User: The target is a phosphoesterase from Oscillospiraceae, possibly a single domain of it.

Target sequence: MRIVVISDTHGNSYALESVIMRNTDADWIIHLGDGERELDNFILSHQRMAPKIIHVAGNCDFDSLSDDYFVLPLIGHKLLATHGHLYGVGCSLDKLKALAAANECDIILFGHTHERYQSFEDGFYIMNPGSASIPRDGAKPSFGHIDITPEGDVVTNIVNV

Starting minibinder: MSRRMYLAMLRAKAYMYLLRLRFERILREAYEKGKSMEEAIREIEEATEEVGREAIRAIRENV

The predicted pose of the binder on its target:
């Protein structure tokens, strides 16, 4: 199983389309927020992909009707996806870990900071794919993969746009 | 709730999101182009039938 993770596209419809169209064989595509306008336009122009797309509201997604976080059940795992702005991710991951524990999730995806993050800590697989548009960590624009192997192993990767 | 039912709910949410986008586009274009309300309603009816059929097919095939 493969999950593609993109975040913080901030109006860059070209980056969004490029990432998704490189990965059309993914089982799920997750947008972590701050890109609802270009994602909506993508969905309208690629409507067959709608059932694969999961998205949450970011702090820049004005008047969004999208949820603040999403739980995705996987074989042998549960995934929490959120933008993270409501959970203080700029300061620490403690609130995010508490939310994941309350939902019995062992995989945590967040955005907001525009900084790549990848860790296994406190029993959680944690990833921020960085910004696909305007990274703040001195790195190139990026997105993420999550692969669940047949053995149930979680493999995360961050890839340049 | 079973894993299959939960995944069916996720699919349904995705199709409802698409349908909302379709309605908003139809109504915005009707306003901008001076379309009649009757024409806009017909387009909404067609979008509802199309998206609803796709959603039911997707849920049925995964159950």
């Amino acid at each position: 199983m493969r999950i593609v993770v993109i975040s913080d596209t901030h109006g860059n419809s070209y980056a969004l389309e490029s990432v998704i169209m490189r990965n059309t064989d993914a089982d799920w595509i997750i947008h972590l927020g701050d890109g609802e306008r270009e994602l909506d336009n993508f969905i309208l122009s690629h409507q067959r992909m709608a059932p694969k797309i999961i998205h949450v509201a970011g702090n820049c997604d004005f008047d969004s009707l999208s949820d603040d976080y999403f739980v995705l059940p996987l074989i042998g795992h549960k995934l929490l996806a959120t933008h993270g702005h409501l959970y203080g991710v700029g300061c620490s991951l403690d609130k995010l870990k508490a939310l994941a524990a309350a939902n019995e999730c062992d995989i945590i995806l967040f955005g907001h900071t525009h900084e790549r993050y990848q860790s296994f800590e406190d029993g959680f697989y944690i990833m921020n794919p960085g910004s696909a548009s305007i990274p703040r960590d001195g790195a190139k624009p990026s997105f993420g993969h999550i692969d669940i192997t047949p053995e149930g192993d979680v493999v995360t990767n961050i890839v340049n746009v | 709730m079973s894993r299959r039912m939960y995944l069916a709910m996720l699919r349904a949410k995705a199709y409802m999101y698409l349908l909302r986008l379709r309605f908003e586009r139809i109504l915005r274009e009707a306003y901008e182009k001076g379309k009649s309300m009757e024409e806009a309603i017909r387009e909404i009816e067609e979008a509802t039938e199309e998206v609803g059929r796709e959603a039911i097919r997707a849920i049925r095939e995964n159950v």

All structures, and all verdicts on whether binding rises, falls or holds, are computed rather than measured.

Compare the binder's Ala14Phe/Leu21Trp variant with the start: which is predicted to bind more tightly?

Model: The start, by a wide margin, so it remains the working design. On the binder's first helix, Ala14 grazes the target's Ala50 and Pro51, while Leu21 rests against the target's Asp40, Ile43 and Leu44. With both enlarged, the binder cannot be placed reliably. Crowding is plausible, though neither swap can be blamed alone.

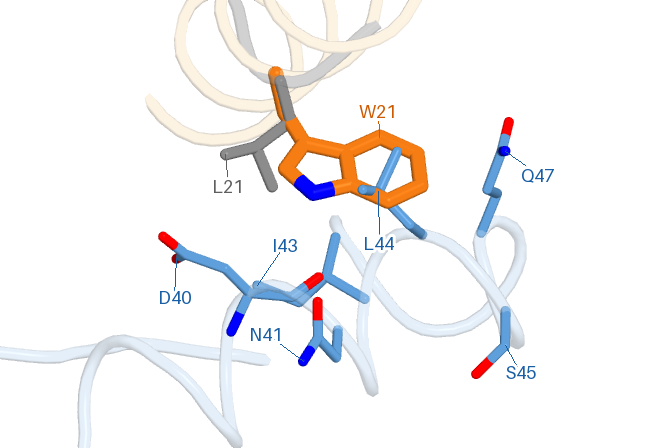
Leu21Trp is overlaid on the earlier pose near target Asp40, Ile43 and Leu44, with the old side chain gray, the new one orange and the target's residues blue. The close-ups each come from a single predicted structure, whose polar contacts are dashed; only those that persist from model to model count as bonds in the text.

User: Does Tyr17Arg/Leu21Tyr favor binding or disfavor it?

Model: It strongly disfavors predicted binding. The binder's Tyr17 normally hydrogen-bonds to the target's Asp40 and lies against its Ile43 and His55. Binder Leu21 shares part of that patch, so both swaps disturb one region. No dependable pose emerges to show what the replacements do.

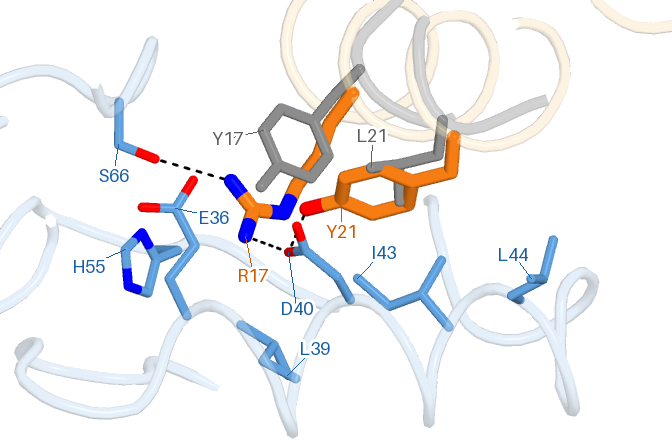
Tyr17Arg/Leu21Tyr is shown with target Glu36, Asp40, Ile43, Leu44 and His55.

User: Is the Ala14Trp/Tyr15Leu variant going to bind worse?

Model: Yes, it is predicted to. Tryptophan reaches much farther than alanine, touching the target's Pro51, Ile54, His55 and Phe70, and leucine keeps the old tyrosine's contact with target Pro51. The extra contacts do not explain the decline, although fitting so large a ring may carry a cost.

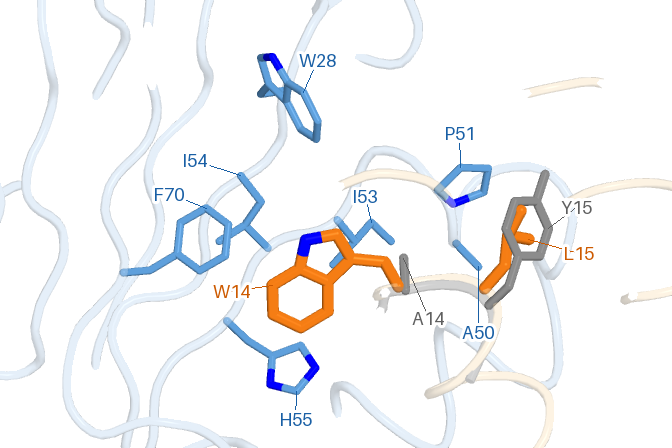
Ala14Trp/Tyr15Leu is shown with target Pro51, Ile54, His55 and Phe70.

User: Will Arg11Phe/Tyr17Arg let the binder engage the target more strongly?

Model: No, about as strongly in the prediction, and the working design stays. Phenylalanine at 11 still touches target Pro51, but loses arginine's hydrogen bond to that backbone and its contact with target Trp28. Arginine at 17 trades the tyrosine's interactions for salt bridges to the target's Glu36 and Asp40 and a hydrogen bond to its Ser66. A positive charge suits that acidic patch, so gains may offset losses.

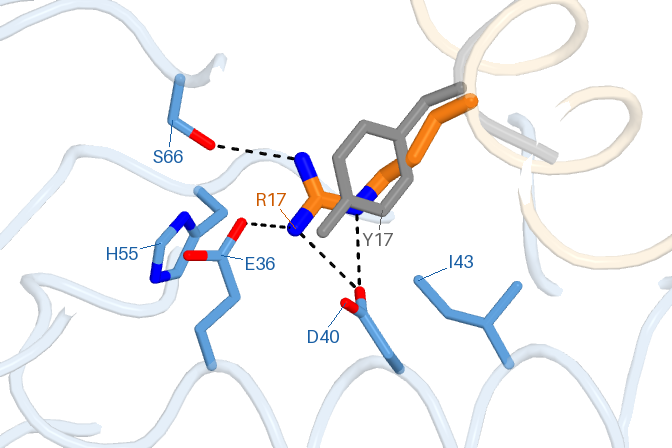
Tyr17Arg is shown with target Glu36, Asp40 and Ser66.

User: In which direction does Tyr15His/Arg20Lys push binding?

Model: Predicted binding stays about where it is, and neither swap is kept. Histidine lies against target Pro51 as the tyrosine does. Lysine preserves the charge at 20 but only brushes target Leu65, where arginine makes fuller contact. Both positions seem to tolerate these modest changes.

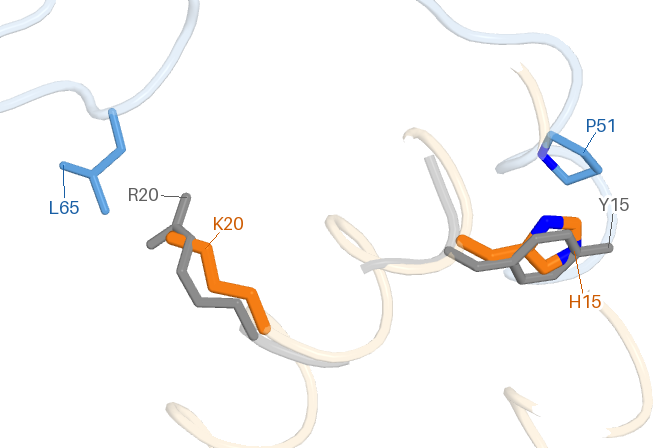
Tyr15His/Arg20Lys is shown with target Pro51 and Leu65.

User: Which binds more tightly, Tyr6Leu/Leu18Thr or the working design?

Model: The working design is predicted to, by far. Leucine at 6 keeps contact with target Pro73 but loses the tyrosine's packing and backbone hydrogen bond at target Val71. At 18, leucine meets the target's Gln47 and Ala50, whereas threonine meets its Ile43 and Gln47. A short, polar side chain may cover that partly nonpolar surface poorly, but either swap could be responsible.

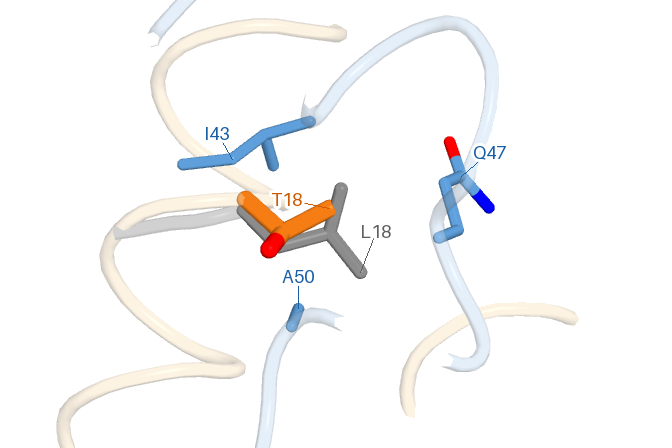
Leu18Thr is shown with target Ile43, Gln47 and Ala50.

User: Does Arg11Leu/Tyr15Met/Leu18Gln help binding or hinder it?

Model: It greatly hinders predicted binding. The original side chains together cover the target's Trp28, Gln47, Ala50 and Pro51, with the arginine also bonding to the Pro51 backbone. The variant has no trustworthy pose, so the loss cannot be traced to a particular contact.

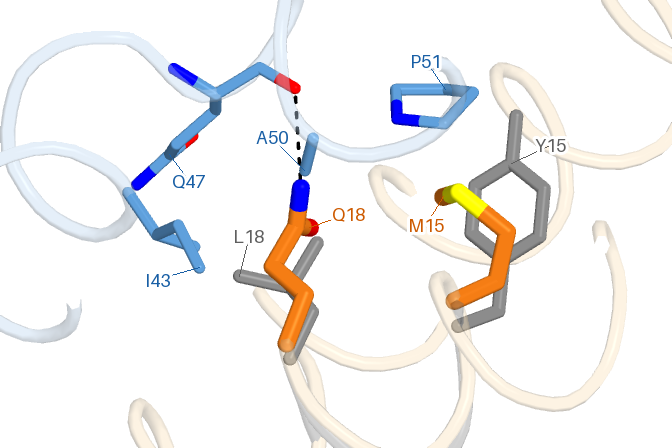
Tyr15Met/Leu18Gln is shown with target Ile43, Gln47, Ala50 and Pro51.

User: Is Leu7Phe/Leu18Ile going to weaken binding?

Model: Yes, computed binding is weaker. Position 7 shifts its contact from the target's Pro73 to its Trp28. Isoleucine at 18 retains target Gln47 and Ala50 and adds Ile43. Elsewhere, binder Arg25 leaves target Leu44, and binder Arg57 approaches target Arg48. Repulsion between those last two positive charges may contribute.

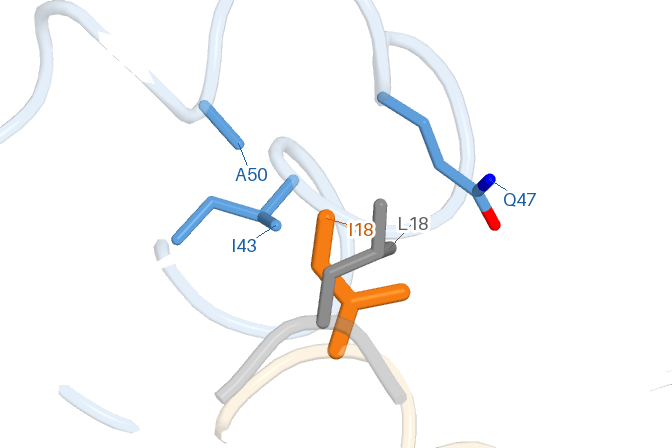
Leu18Ile is shown with target Ile43, Gln47 and Ala50.

User: Will Leu10Ile/Ala14Asn give the binder a stronger hold?

Model: Yes, a stronger predicted hold, and this becomes the working design. Isoleucine keeps the leucine's contact with target Phe70 and adds Trp28 and Ile54, a hydrophobic group of partners. Where alanine hardly reaches the surface, asparagine hydrogen-bonds to the target's backbone at Pro51 and Ile53. Together these gains seem to outweigh losing the hydrogen bonds that binder Tyr6 and Arg11 make to the target's backbone, though the credit cannot be divided.

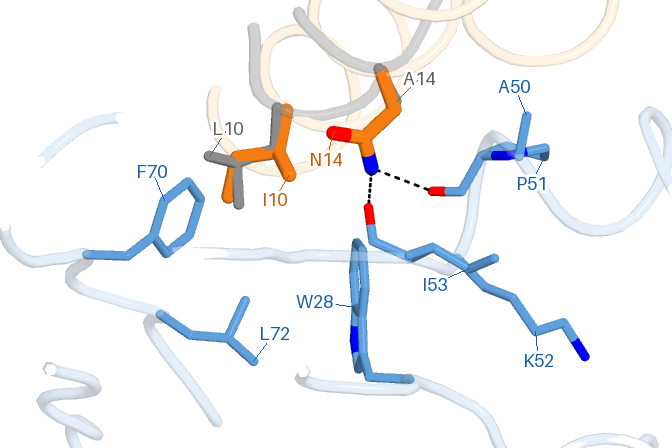
Leu10Ile/Ala14Asn is shown with target Trp28, Pro51, Ile53 and Phe70.

User: From that design, which way does Leu18Phe/Arg22Met move binding?

Model: Sharply downward, by prediction. Phenylalanine retains the leucine's current partners, target Ile43, Gln47 and Ala50, and adds Leu44. Methionine also touches target Leu44 but gives up the arginine's hydrogen bond to target Gln47, which now bonds to binder Glu50. The ring may be too bulky, but the contacts alone do not account for so large a drop.

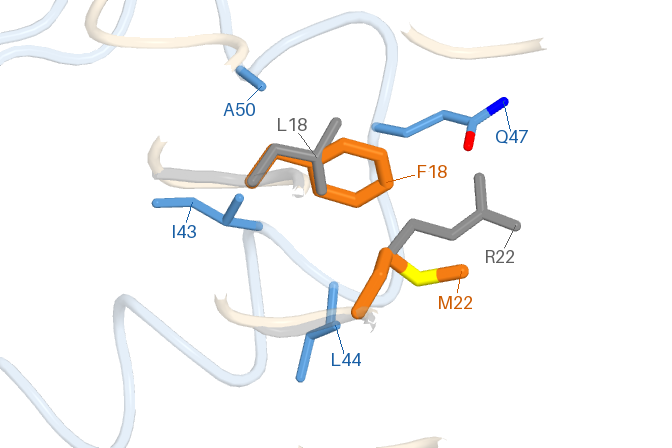
Leu18Phe/Arg22Met is shown with target Ile43, Leu44, Gln47 and Ala50.

User: Is Tyr17Leu/Leu18Val favorable or unfavorable for binding?

Model: Very unfavorable, as modelled. Leucine at 17 has no hydroxyl to bond with target Asp40 and only skims that residue and Ile43. Valine at 18 keeps target Gln47 but loses Ile43 and Ala50. Binder Asn14 also moves a backbone hydrogen bond from target Pro51 to Ala50. Shortening both neighbors probably loosens the fit along the target's helical surface.

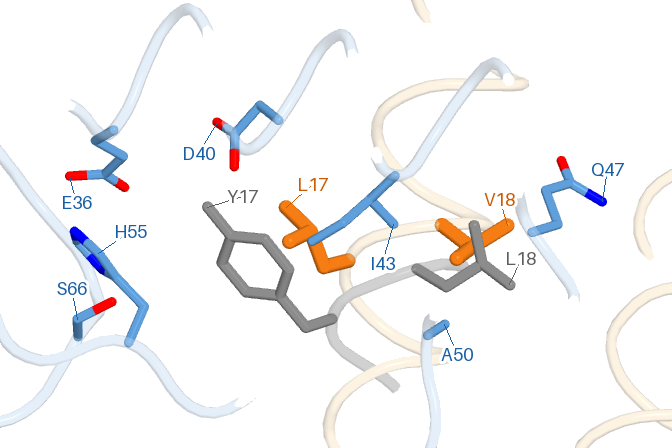
Tyr17Leu/Leu18Val is shown with target Asp40, Ile43, Gln47, Ala50 and His55.

User: Will the Arg11Tyr/Tyr15Lys variant bind less well?

Model: Yes, it is expected to. Tyrosine at 11 touches the target's Trp28 and Pro51 as arginine does, and lysine at 15 preserves the contact with target Pro51. Binder Leu7 loses target Pro73, but with the swapped positions keeping their partners, the cause is unclear.

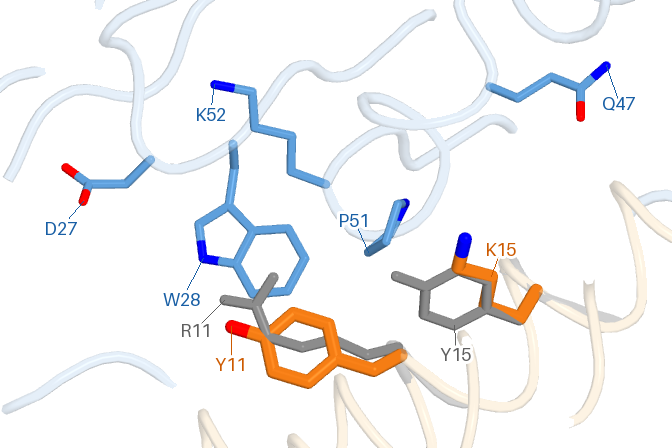
Arg11Tyr/Tyr15Lys is shown with target Asp27, Trp28, Pro51 and Lys52.

User: Does Leu7Glu/Asn14Trp let the binder engage more strongly?

Model: No, far less strongly in the prediction. Glutamate puts a charge where leucine meets the target's nonpolar Pro73, and finds no lasting partner. Tryptophan reaches the target's Ile54, His55 and Phe70 but forfeits the asparagine's hydrogen bonds to its Pro51 and Ile53. Added bulk apparently does not make up for these losses.

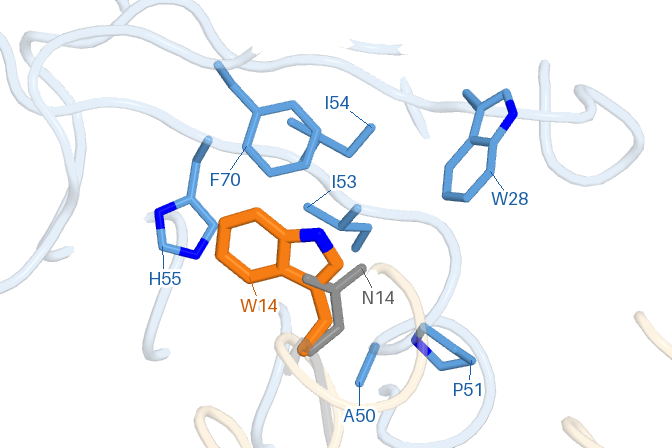
Asn14Trp is shown with target Pro51, Ile53, Ile54, His55 and Phe70.

User: In which direction does Tyr6Trp/Leu7Ile/Leu21Asn push binding?

Model: Predicted binding falls steeply. Positions 6 and 7 both keep target Pro73, with tryptophan adding the target's Val71 and Lys78 and isoleucine its Trp28. Asparagine at 21 gains a hydrogen bond to target Asp40, but both it and binder Tyr17 lose target Ile43. That lost hydrophobic cover is a plausible cause, though the swap is not tested alone.

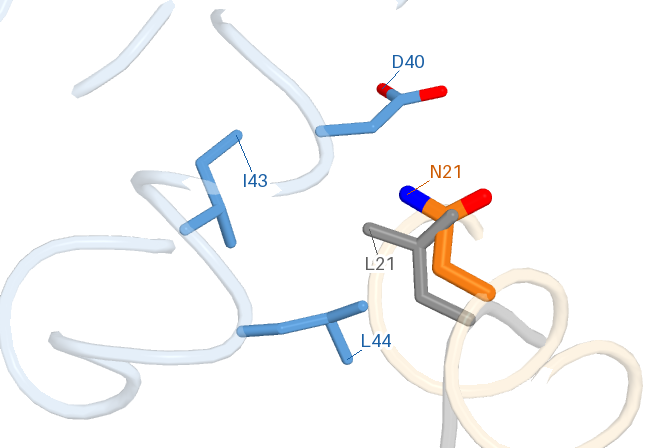
Leu21Asn is shown with target Asp40, Ile43 and Leu44.

User: Compare Arg3Lys/Tyr17Thr with the working design: which binds more tightly?

Model: The working design, according to the prediction. Arginine at 3 lies against the target's Pro73 and Ile75, while lysine only grazes its Leu74 and Ile75. Threonine at 17 seems too short to span the gap, losing the tyrosine's hold on target Asp40, Ile43 and His55. Binder Ile10 also slips off target Ile54.

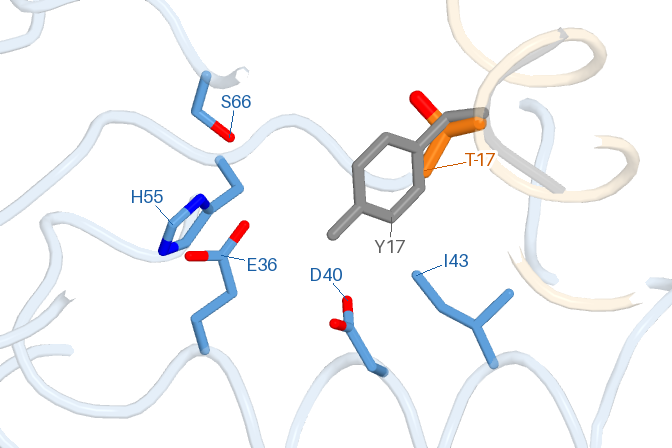
Tyr17Thr is shown with target Asp40, Ile43 and His55.

User: Does Tyr6Met/Tyr15Met/Ile44Met favor binding or disfavor it?

Model: It favors predicted binding, and all three swaps join the working design. Methionine at 6 keeps target Pro73, and at 15 it extends from target Pro51 to Ala50. Binder position 44, on the second helix, has no persistent target contact before or after. On that helix, Ala58 now touches target Pro51, although Arg57 nears the like-charged target Arg48. Flexible nonpolar chains may settle better around the prolines, but no single swap can claim the gain.

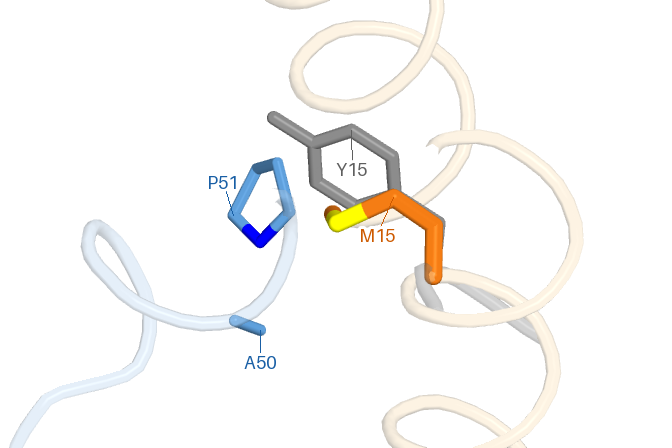
Tyr15Met is shown with target Ala50 and Pro51.

User: Is the Arg3Thr/Ala58Ile variant going to bind worse?

Model: No, it is predicted to bind better, and both swaps are kept. Threonine retains the target's Leu74 and Ile75 while releasing its Pro73, and isoleucine offers target Pro51 a larger nonpolar side chain than alanine. Binder Leu7 gains target Trp28 and Leu72, and binder Ile10 gains target Pro73. This packing may outweigh the losses, which include a salt bridge from binder Lys13 to target Asp67.

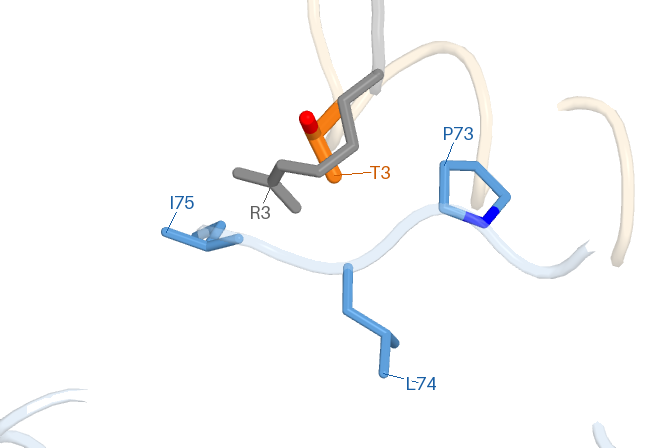
Arg3Thr is shown with target Pro73, Leu74 and Ile75.

User: Which design comes out best overall?

Model: The one carrying Arg3Thr/Tyr6Met/Leu10Ile/Ala14Asn/Tyr15Met/Ile44Met/Ala58Ile. It has a confidently modelled interface and is predicted to bind far better than the start.

Its sequence: MSTRMMLAMIRAKNMMYLLRLRFERILREAYEKGKSMEEAIREMEEATEEVGREAIRIIRENV

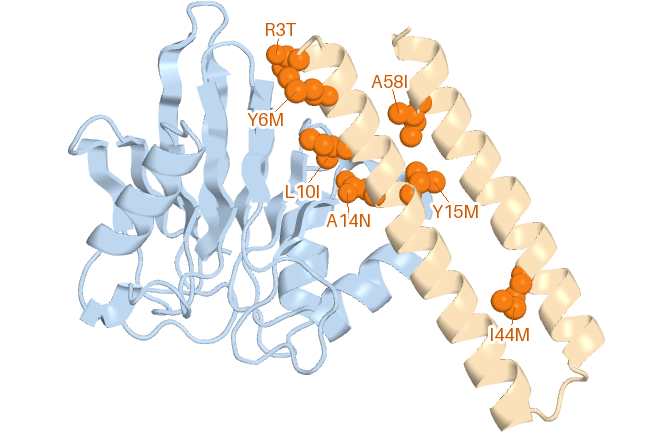
The whole final complex is shown with the target pale blue, the binder pale orange and the side chains that differ from the start as orange spheres.

User: What does this target want from a binder?

Model: The predictions favor a first helix that combines nonpolar packing with well-placed hydrogen bonds. Medium-sized hydrophobic residues, the binder's Met6, Leu7 and Ile10, cover the target's Trp28, Ile54, Phe70, Leu72 and Pro73, with binder Thr3 alongside. A compact amide at binder position 14 bonds to the target's backbone at Pro51 and Ile53, while binder Met15 and Ile58 rest on that proline.

Farther along, binder position 17 is best served by a long side chain that can bond to target Asp40: tyrosine, or possibly arginine. Leucines at binder positions 18 and 21 suit the target's Ile43, Leu44, Gln47 and Ala50. Binder Arg11 and Arg22 add hydrogen bonds to the target's Asp27 backbone and Gln47, respectively.

The predictions discourage large aromatics at binder positions 14, 18 and 21, smaller or polar replacements for Leu18 and Leu21, shorter side chains at 17, and a negative charge at 7. Every variant combines swaps, so these preferences are inferences from the series as a whole.